# Mutating a minibinder against a Rhodospirillales PepSY domain-containing protein

Target, a PepSY domain-containing protein from Rhodospirillales: MILSIRSRPILAAGALAFTLAASPALADDPPPANAQPLSQIIQTLEQQIDVAYFEEIEWNDGRWEVEYIGDDGRKREVHVDPTTAQITERN

Starting minibinder: QTFRIWLRLPKKGGNPVDIEYENDPDGSEEEPPLLPAEFFEGFSAAEIIEWIENSKFANSVHIERIELVEDDDNLIIFELEYWRRQ

Computed backbone of the complex, before any changes:
Amino acid sequence: MILSIRSRPILAAGALAFTLAASPALADDPPPANAQPLSQIIQTLEQQIDVAYFEEIEWNDGRWEVEYIGDDGRKREVHVDPTTAQITERN
Amino acid sequence: QTFRIWLRLPKKGGNPVDIEYENDPDGSEEEPPLLPAEFFEGFSAAEIIEWIENSKFANSVHIERIELVEDDDNLIIFELEYWRRQ
Repeated sequence: MILSIRSRPILAAGALAFTLAASPALADDPPPANAQPLSQIIQTLEQQIDVAYFEEIEWNDGRWEVEYIGDDGRKREVHVDPTTAQITERN
Repeated sequence: QTFRIWLRLPKKGGNPVDIEYENDPDGSEEEPPLLPAEFFEGFSAAEIIEWIENSKFANSVHIERIELVEDDDNLIIFELEYWRRQ
């Protein structure tokens, strides 16, 4: 019974105050049934922001956390609401 | 049971990714379908993820994390979770 266990920093960043309900689970809560598929969320990112390539896409604390390198070479992070695909930038 | 899949997510207009499957202690004979990289030629990152979502594992797994493993390439590691409940 080995779960693929990467230590997950479950981090409620202040910008996600709407999700500040304590995240007690081991980051194992799946997206809600009405969430958009991840493929659609990534397509939205590819269309709306300048992604040269993705470094990490992670389901965490009820949202998608996406780290990417922009066309300017800078590393950026966004959080994406799984239902609305609303993008929140974190510098 | 956990499965790990490596995918290279292409840059804009990039080339296809290689998919490698790794099953943690062989407790399951079920493997996700694996296709050679040329099958994904011309696919965007979103299209590759969509293909995985439409695979036979879509009802039994949830993508939890995709992580770049190498700085020279975009690689995805999927962790498959057995949260199949009827």

All structures and binding effects here are computed estimates, which only experiments could confirm.

## p.Pro36Lys

Q: What happens when a binder loop gains a positive charge through p.Pro36Lys?

A: Computed binding stays about level. Neither proline nor lysine makes a lasting contact with the target. The binder shifts and its Lys12 loses a salt bridge to target Asp71, at no apparent cost. The starting design stays.

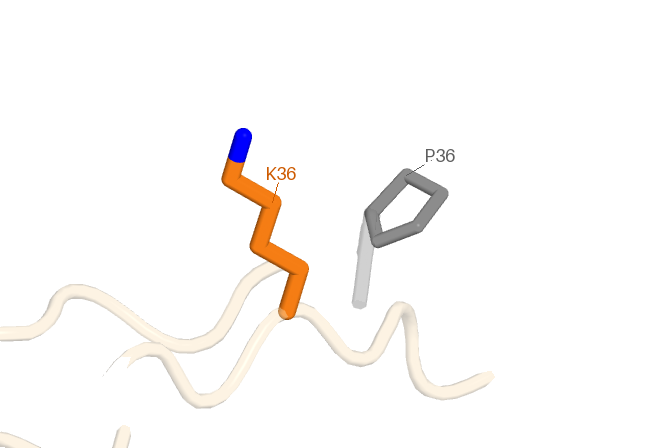
Close-up of p.Pro36Lys with no target residue near enough to draw; in these views the old side chain is gray, the new one orange and target residues blue. In every panel, a dashed line is a polar contact in that particular model; the description keeps to bonds found in a majority of the models.

## p.Lys12Pro/p.Pro25Leu

Q: How does the binder respond to the loop mutations p.Lys12Pro/p.Pro25Leu?

A: The calculation shows no clear preference, so neither is kept. Binder Lys12 forms salt bridges with target Asp50 and Asp71, which proline cannot make, while position 25 has no stable contact either way. These salt bridges appear dispensable.

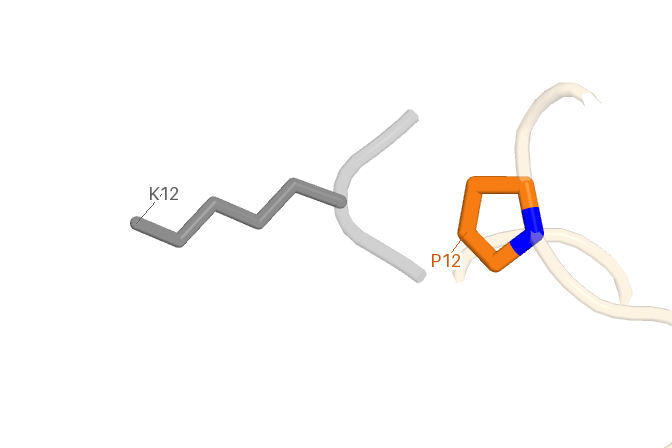
Close-up of p.Lys12Pro, with no target residue near enough to draw.

## p.Thr2Val/p.Glu79Trp

Q: What comes of p.Thr2Val/p.Glu79Trp, near the binder's N-terminus and in its fourth strand?

A: The predicted effect is neutral, and the variant is set aside. Both side chains become more hydrophobic, but neither holds a contact with the target before or after.

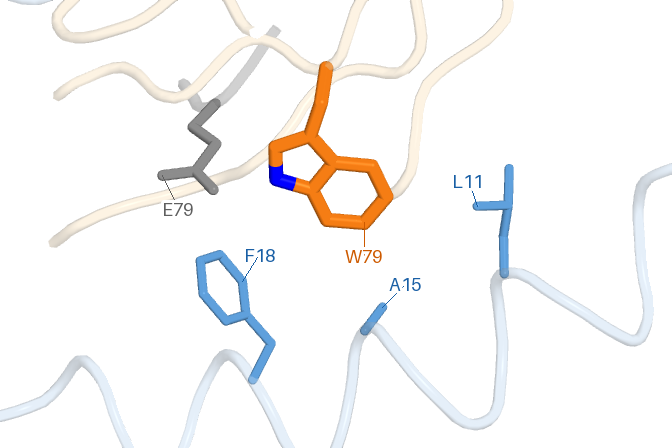
Close-up of p.Glu79Trp with target Leu11, Ala15 and Phe18.

## p.Gln1Phe/p.Trp83Tyr

Q: How does p.Gln1Phe/p.Trp83Tyr fare, at the binder's first residue and in its fourth strand?

A: Predicted binding is essentially unchanged. Binder Trp83 rests against target Pro30, whereas Tyr83 lies against target Ala27, perhaps an even trade of loop contacts. Position 1 stays unengaged, and the starting design remains in place.

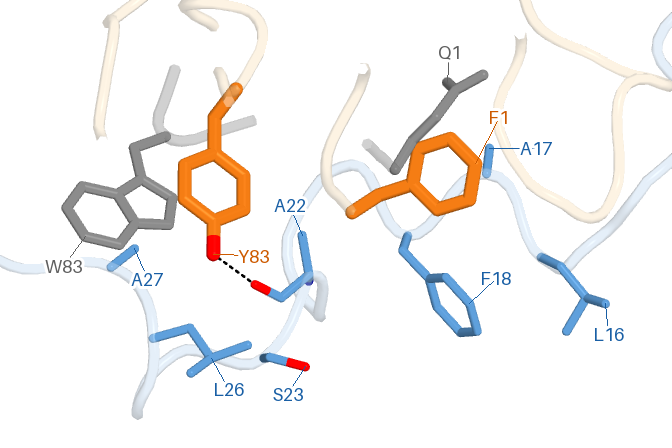
Close-up of p.Gln1Phe/p.Trp83Tyr with target residues including Phe18, Leu26 and Ala27.

## p.Glu53Tyr

Q: What does p.Glu53Tyr do in the binder's first helix?

A: It is predicted to impair binding and is dropped. Binder Glu53 sits against target Pro37 and Ser39, hydrogen-bonding to the backbone of Leu38 and Ser39 and to the Ser39 side chain. A carboxylate suits the exposed backbone NH groups at the start of a helix. Tyrosine probably cannot copy that arrangement, though this variant cannot be placed reliably on the target.

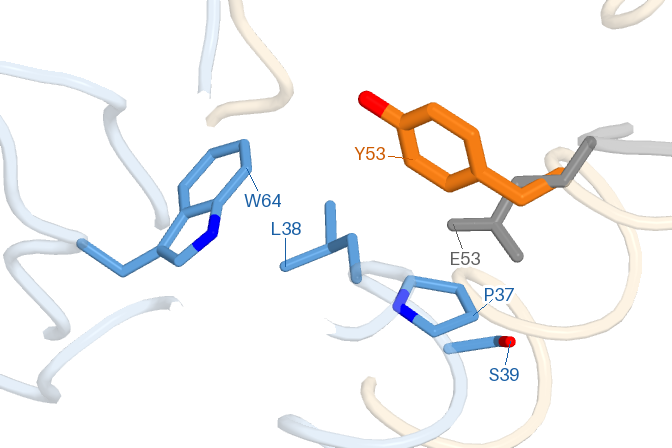
Close-up of p.Glu53Tyr, laid onto the earlier pose, with target Pro37, Leu38, Ser39 and Trp64.

## p.Pro25Phe/p.Arg65Tyr

Q: What follows from p.Pro25Phe/p.Arg65Tyr, in a binder loop and the third strand?

A: Computed binding hardly moves, and the pair is not kept. Binder Arg65 forms a salt bridge with target Glu56 and leans on Glu58. Tyr65 lies against both and hydrogen-bonds to Glu56, which may compensate. Position 25 remains unengaged, while a shift brings binder Glu64 near the similarly charged target Asp28.

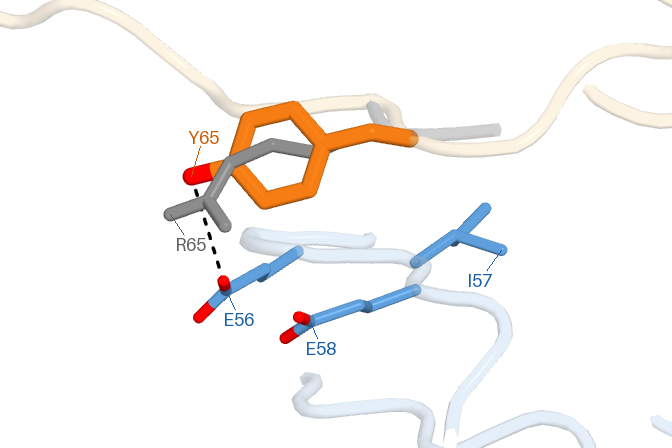
Close-up of p.Arg65Tyr with target Glu56, Ile57 and Glu58.

## p.Glu64Arg/p.Trp83Val

Q: What is the effect of p.Glu64Arg/p.Trp83Val, in the binder's third and fourth strands?

A: The pair is predicted to improve binding and becomes the best design so far. Binder Arg64 keeps the backbone pairing with target Trp59 and adds a hydrogen bond to the backbone of target Ala25. Val83 gives up the contact with target Pro30.

As the binder resettles, its Leu68 gains packing against target Tyr53, its Ile66 loses packing against target Ile57, and its Lys12 lets go of target Asp71. Arginine plausibly suits this acidic neighborhood better than glutamate, but the two mutations' contributions cannot be separated.

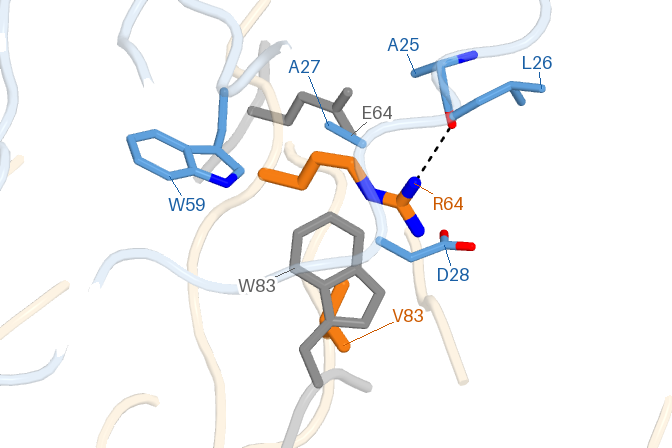
Close-up of p.Glu64Arg/p.Trp83Val with target Ala25, Leu26, Ala27, Asp28 and Trp59.

## p.Glu41Lys

Q: What does reversing a charge in a binder loop, p.Glu41Lys, bring?

A: Computed binding goes down, and Glu41 stays. Neither residue has a lasting target contact. In the shifted complex, binder Arg65 gains a salt bridge to target Glu56 while binder Leu68 leaves target Tyr53. That lost packing may matter, but the cause is unclear.

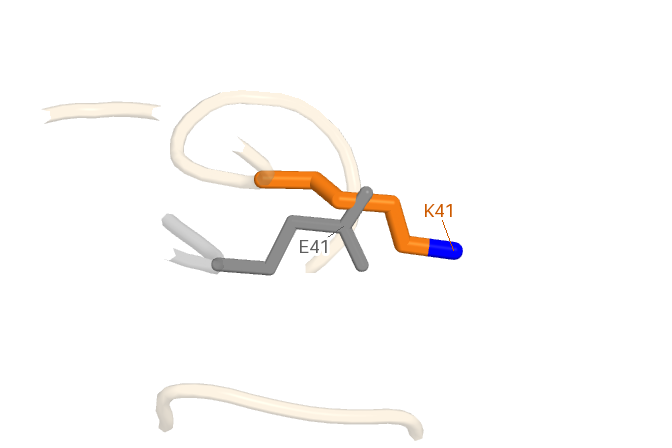
Close-up of p.Glu41Lys, with no target residue near enough to draw.

## p.Ile63Arg/p.Glu67Gly

Q: How does the binder's third strand take p.Ile63Arg/p.Glu67Gly?

A: The variant is disfavored by the calculation and discarded. Binder Ile63 grazes target Leu38, Trp59 and Trp64, while binder Glu67 sits near the negative charge of target Glu56. The variant's placement is too uncertain to give new contacts. Arginine may suit that hydrophobic patch poorly, or glycine may loosen the strand enough to outweigh any relief from repulsion.

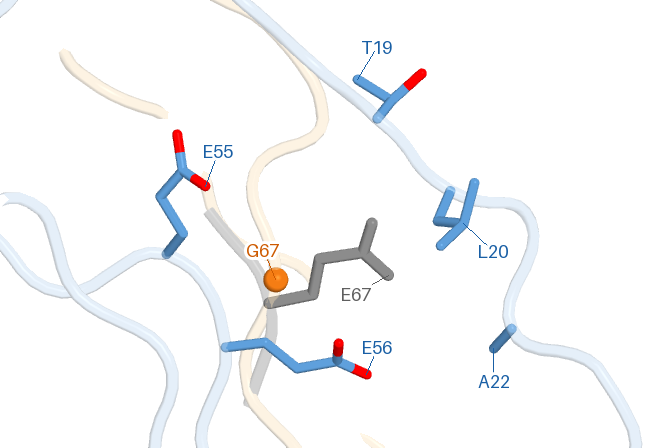
Close-up of p.Glu67Gly, laid onto the earlier pose, with target residues including Glu55 and Glu56.

## p.Glu53Lys

Q: What happens with a positive side chain in the binder's first helix, p.Glu53Lys?

A: The predicted effect is strongly negative, so Glu53 remains. No dependable binding arrangement emerges. Lysine's side chain cannot accept hydrogen bonds, so it presumably forfeits the glutamate's hold on target Leu38 and Ser39.

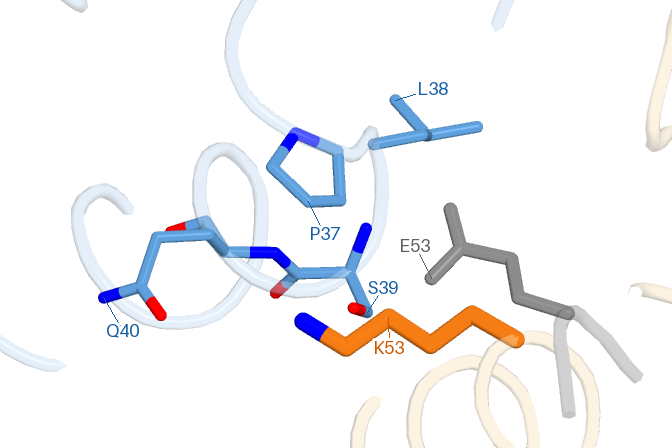
Close-up of p.Glu53Lys, laid onto the earlier pose, with target Pro37, Leu38, Ser39 and Gln40.

## p.Glu41Gln/p.Glu50Ala

Q: What if p.Glu41Gln/p.Glu50Ala removes negative charge from a binder loop and the first helix?

A: The calculation is indifferent, and the pair is not adopted. Binder position 41 still has no stable contact. Binder Glu50 lies against target Ser39, which the shorter alanine only brushes, suggesting that this contact contributes little.

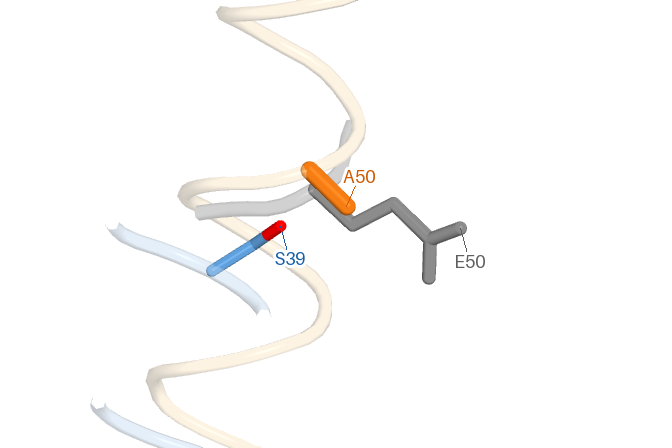
Close-up of p.Glu50Ala with target Ser39.

## p.Asp71Asn

Q: How does p.Asp71Asn, in the binder's third strand, affect the complex?

A: Predicted binding holds about steady. The aspartate has no lasting contact, and the neutral asparagine just skims target Tyr53, apparently too lightly to matter. The best design so far is unchanged.

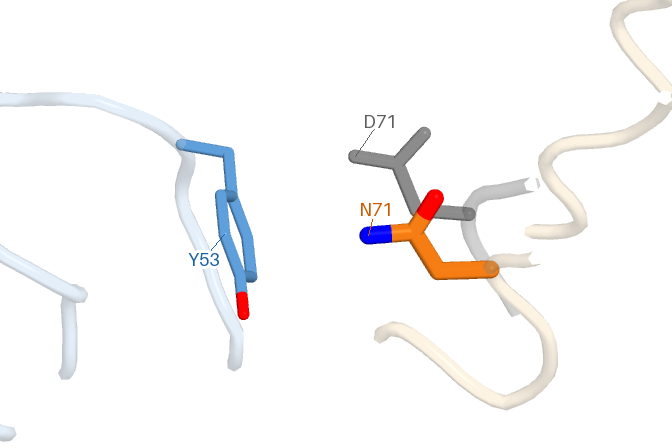
Close-up of p.Asp71Asn with target Tyr53.

## p.Ala46Ser

Q: What does adding a hydroxyl to the binder's first helix, p.Ala46Ser, do?

A: Computed binding goes up sharply, making this the best design so far. Binder Ala46 nestles against target Ile42 and Gln43. Serine keeps that packing and hydrogen-bonds to target Glu46 through both its side chain and its backbone. It likely succeeds by being small enough to fit while offering a donor to the carboxylate.

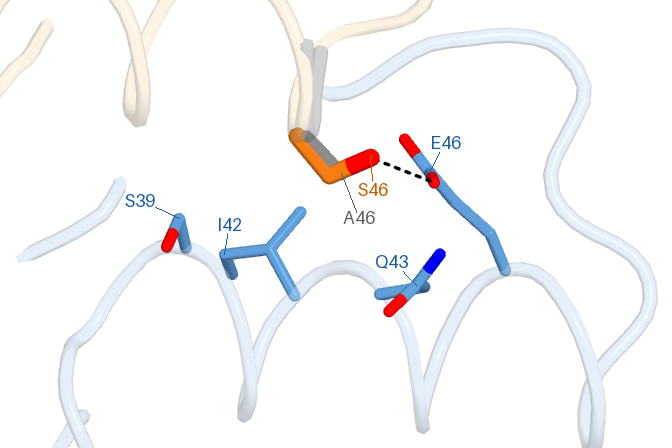
Close-up of p.Ala46Ser with target Ser39, Ile42, Gln43 and Glu46.

## p.Glu50Leu

Q: One turn along the same binder helix, what comes of p.Glu50Leu?

A: It is predicted to impair binding severely and is rejected. Leucine lies against target Ser39 just as glutamate does, so the contacts do not explain the drop. Since alanine was tolerated alongside p.Glu41Gln, a bulky hydrophobic group at this polar spot is a likelier culprit than the lost charge.

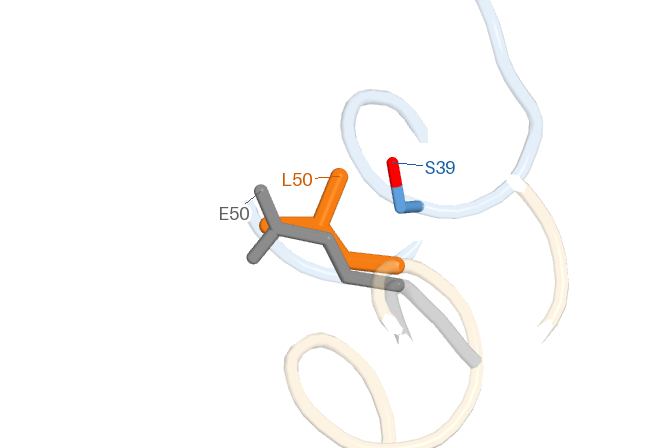
Close-up of p.Glu50Leu with target Ser39.

## p.Trp6Leu/p.His62Asp

Q: How does p.Trp6Leu/p.His62Asp fare, in the binder's first and third strands?

A: The pair is favored by the calculation and becomes the best design so far. Binder position 6 has no stable target contact either way, and Asp62 only grazes target Pro30, against which His62 rests. The binder shifts, but these contacts offer no explanation, and neither mutation can be credited alone.

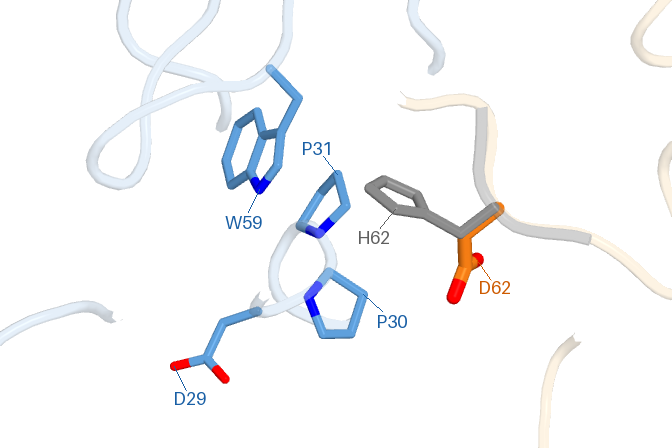
Close-up of p.His62Asp with target Asp29, Pro30, Pro31 and Trp59.

## p.Arg8Pro/p.Glu30Arg

Q: What follows from p.Arg8Pro/p.Glu30Arg, in the binder's first strand and a loop?

A: Computed binding goes down steeply, and both are dropped. Neither position engages the target before or after, yet the binder docks differently. Proline lacks a backbone NH and may disrupt the binder's own sheet, though the charge reversal could also contribute.

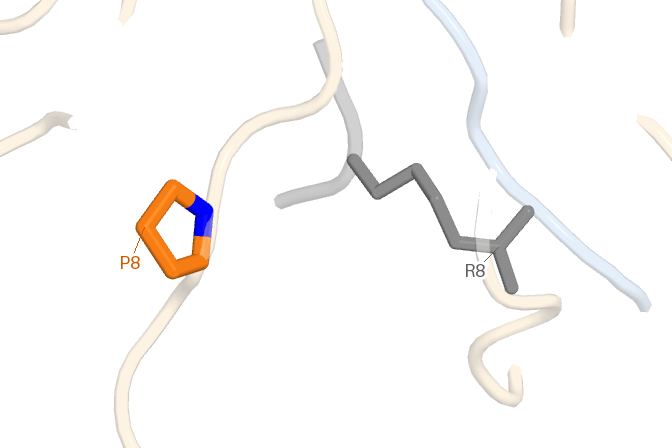
Close-up of p.Arg8Pro, with no target residue near enough to draw.

## p.Glu53Phe

Q: What does a nonpolar ring do in the binder's first helix, with p.Glu53Phe?

A: The calculation strongly disfavors it, and Glu53 is retained. Phenylalanine presses against target Leu38 but makes none of the glutamate's hydrogen bonds to Leu38 and Ser39. Binder Ala45 also loses its backbone hydrogen bond to target Glu46. Together with the tyrosine and lysine variants, this suggests a need for a well-placed hydrogen-bond acceptor.

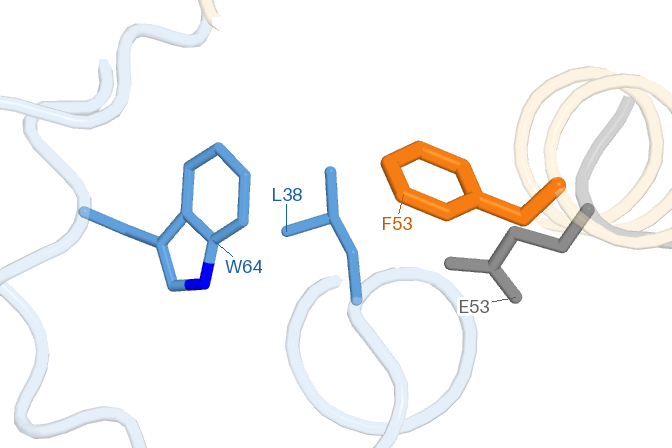
Close-up of p.Glu53Phe with target Leu38 and Trp64.

## p.Arg65Met/p.Leu68Asn

Q: What is the effect of p.Arg65Met/p.Leu68Asn along the binder's third strand?

A: The predicted effect is heavily negative, and the variant is not kept. Binder Met65 still touches target Glu58 but loses arginine's salt bridge and packing with Glu56. Binder Asn68 keeps its backbone pairing and packing with target Glu55 but loses leucine's contact with Tyr53. Either loss could matter. Unlike the tolerated Tyr65, methionine offers Glu56 no substitute hydrogen bond.

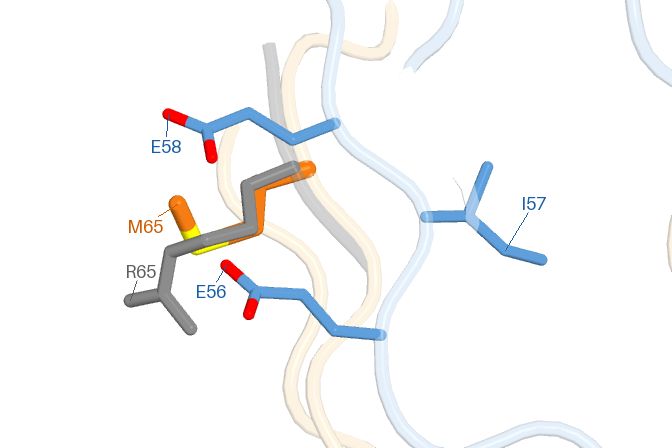
Close-up of p.Arg65Met with target Glu56, Ile57 and Glu58.

## The resulting design

The best design overall carries p.Trp6Leu/p.Ala46Ser/p.His62Asp/p.Glu64Arg/p.Trp83Val. It is predicted to bind far better than the starting design, with a confidently modelled interface.

Final sequence: QTFRILLRLPKKGGNPVDIEYENDPDGSEEEPPLLPAEFFEGFSASEIIEWIENSKFANSVDIRRIELVEDDDNLIIFELEYVRRQ

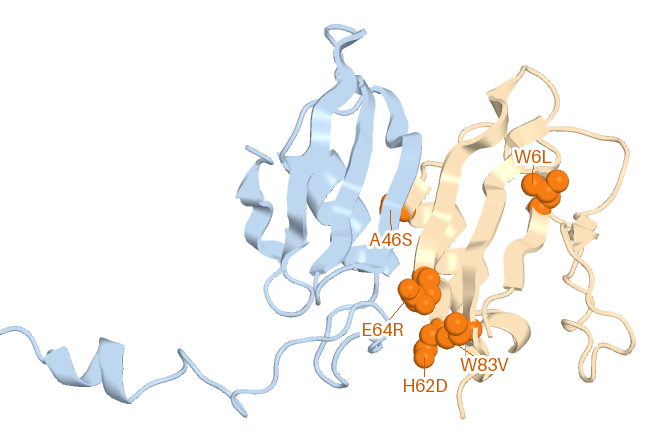
The whole final complex, with the target pale blue, the binder pale orange and side chains that differ from the start as orange spheres.

## What this target wants from a binder

The predictions favor a binder that meets the target's helix with a helix and its sheet with a strand. On the binder helix, they favor glutamate at 53 to hydrogen-bond with target Leu38 and Ser39, and a small donor, serine, at 46 to reach target Glu46. Binder Ile49 supplies hydrophobic packing against target Leu38 and Ile42, and binder Ala45 sits against target Phe54, though neither was varied.

On the binder strand, residues 64, 66 and 68 pair through their backbones with target Trp59, Ile57 and Glu55, respectively. The favored design has arginine at 64 beside target Asp28 and Trp59, a hydrogen-bond donor at 65 for target Glu56, and leucine at 68 against target Tyr53. These strand preferences are less certain because they come from paired mutations.

The calculations argue against an aromatic residue or lysine at binder position 53, leucine at 50 and lysine at 41. They also disfavor the combinations that put arginine at 63 with glycine at 67, proline at 8 with arginine at 30, or methionine at 65 with asparagine at 68.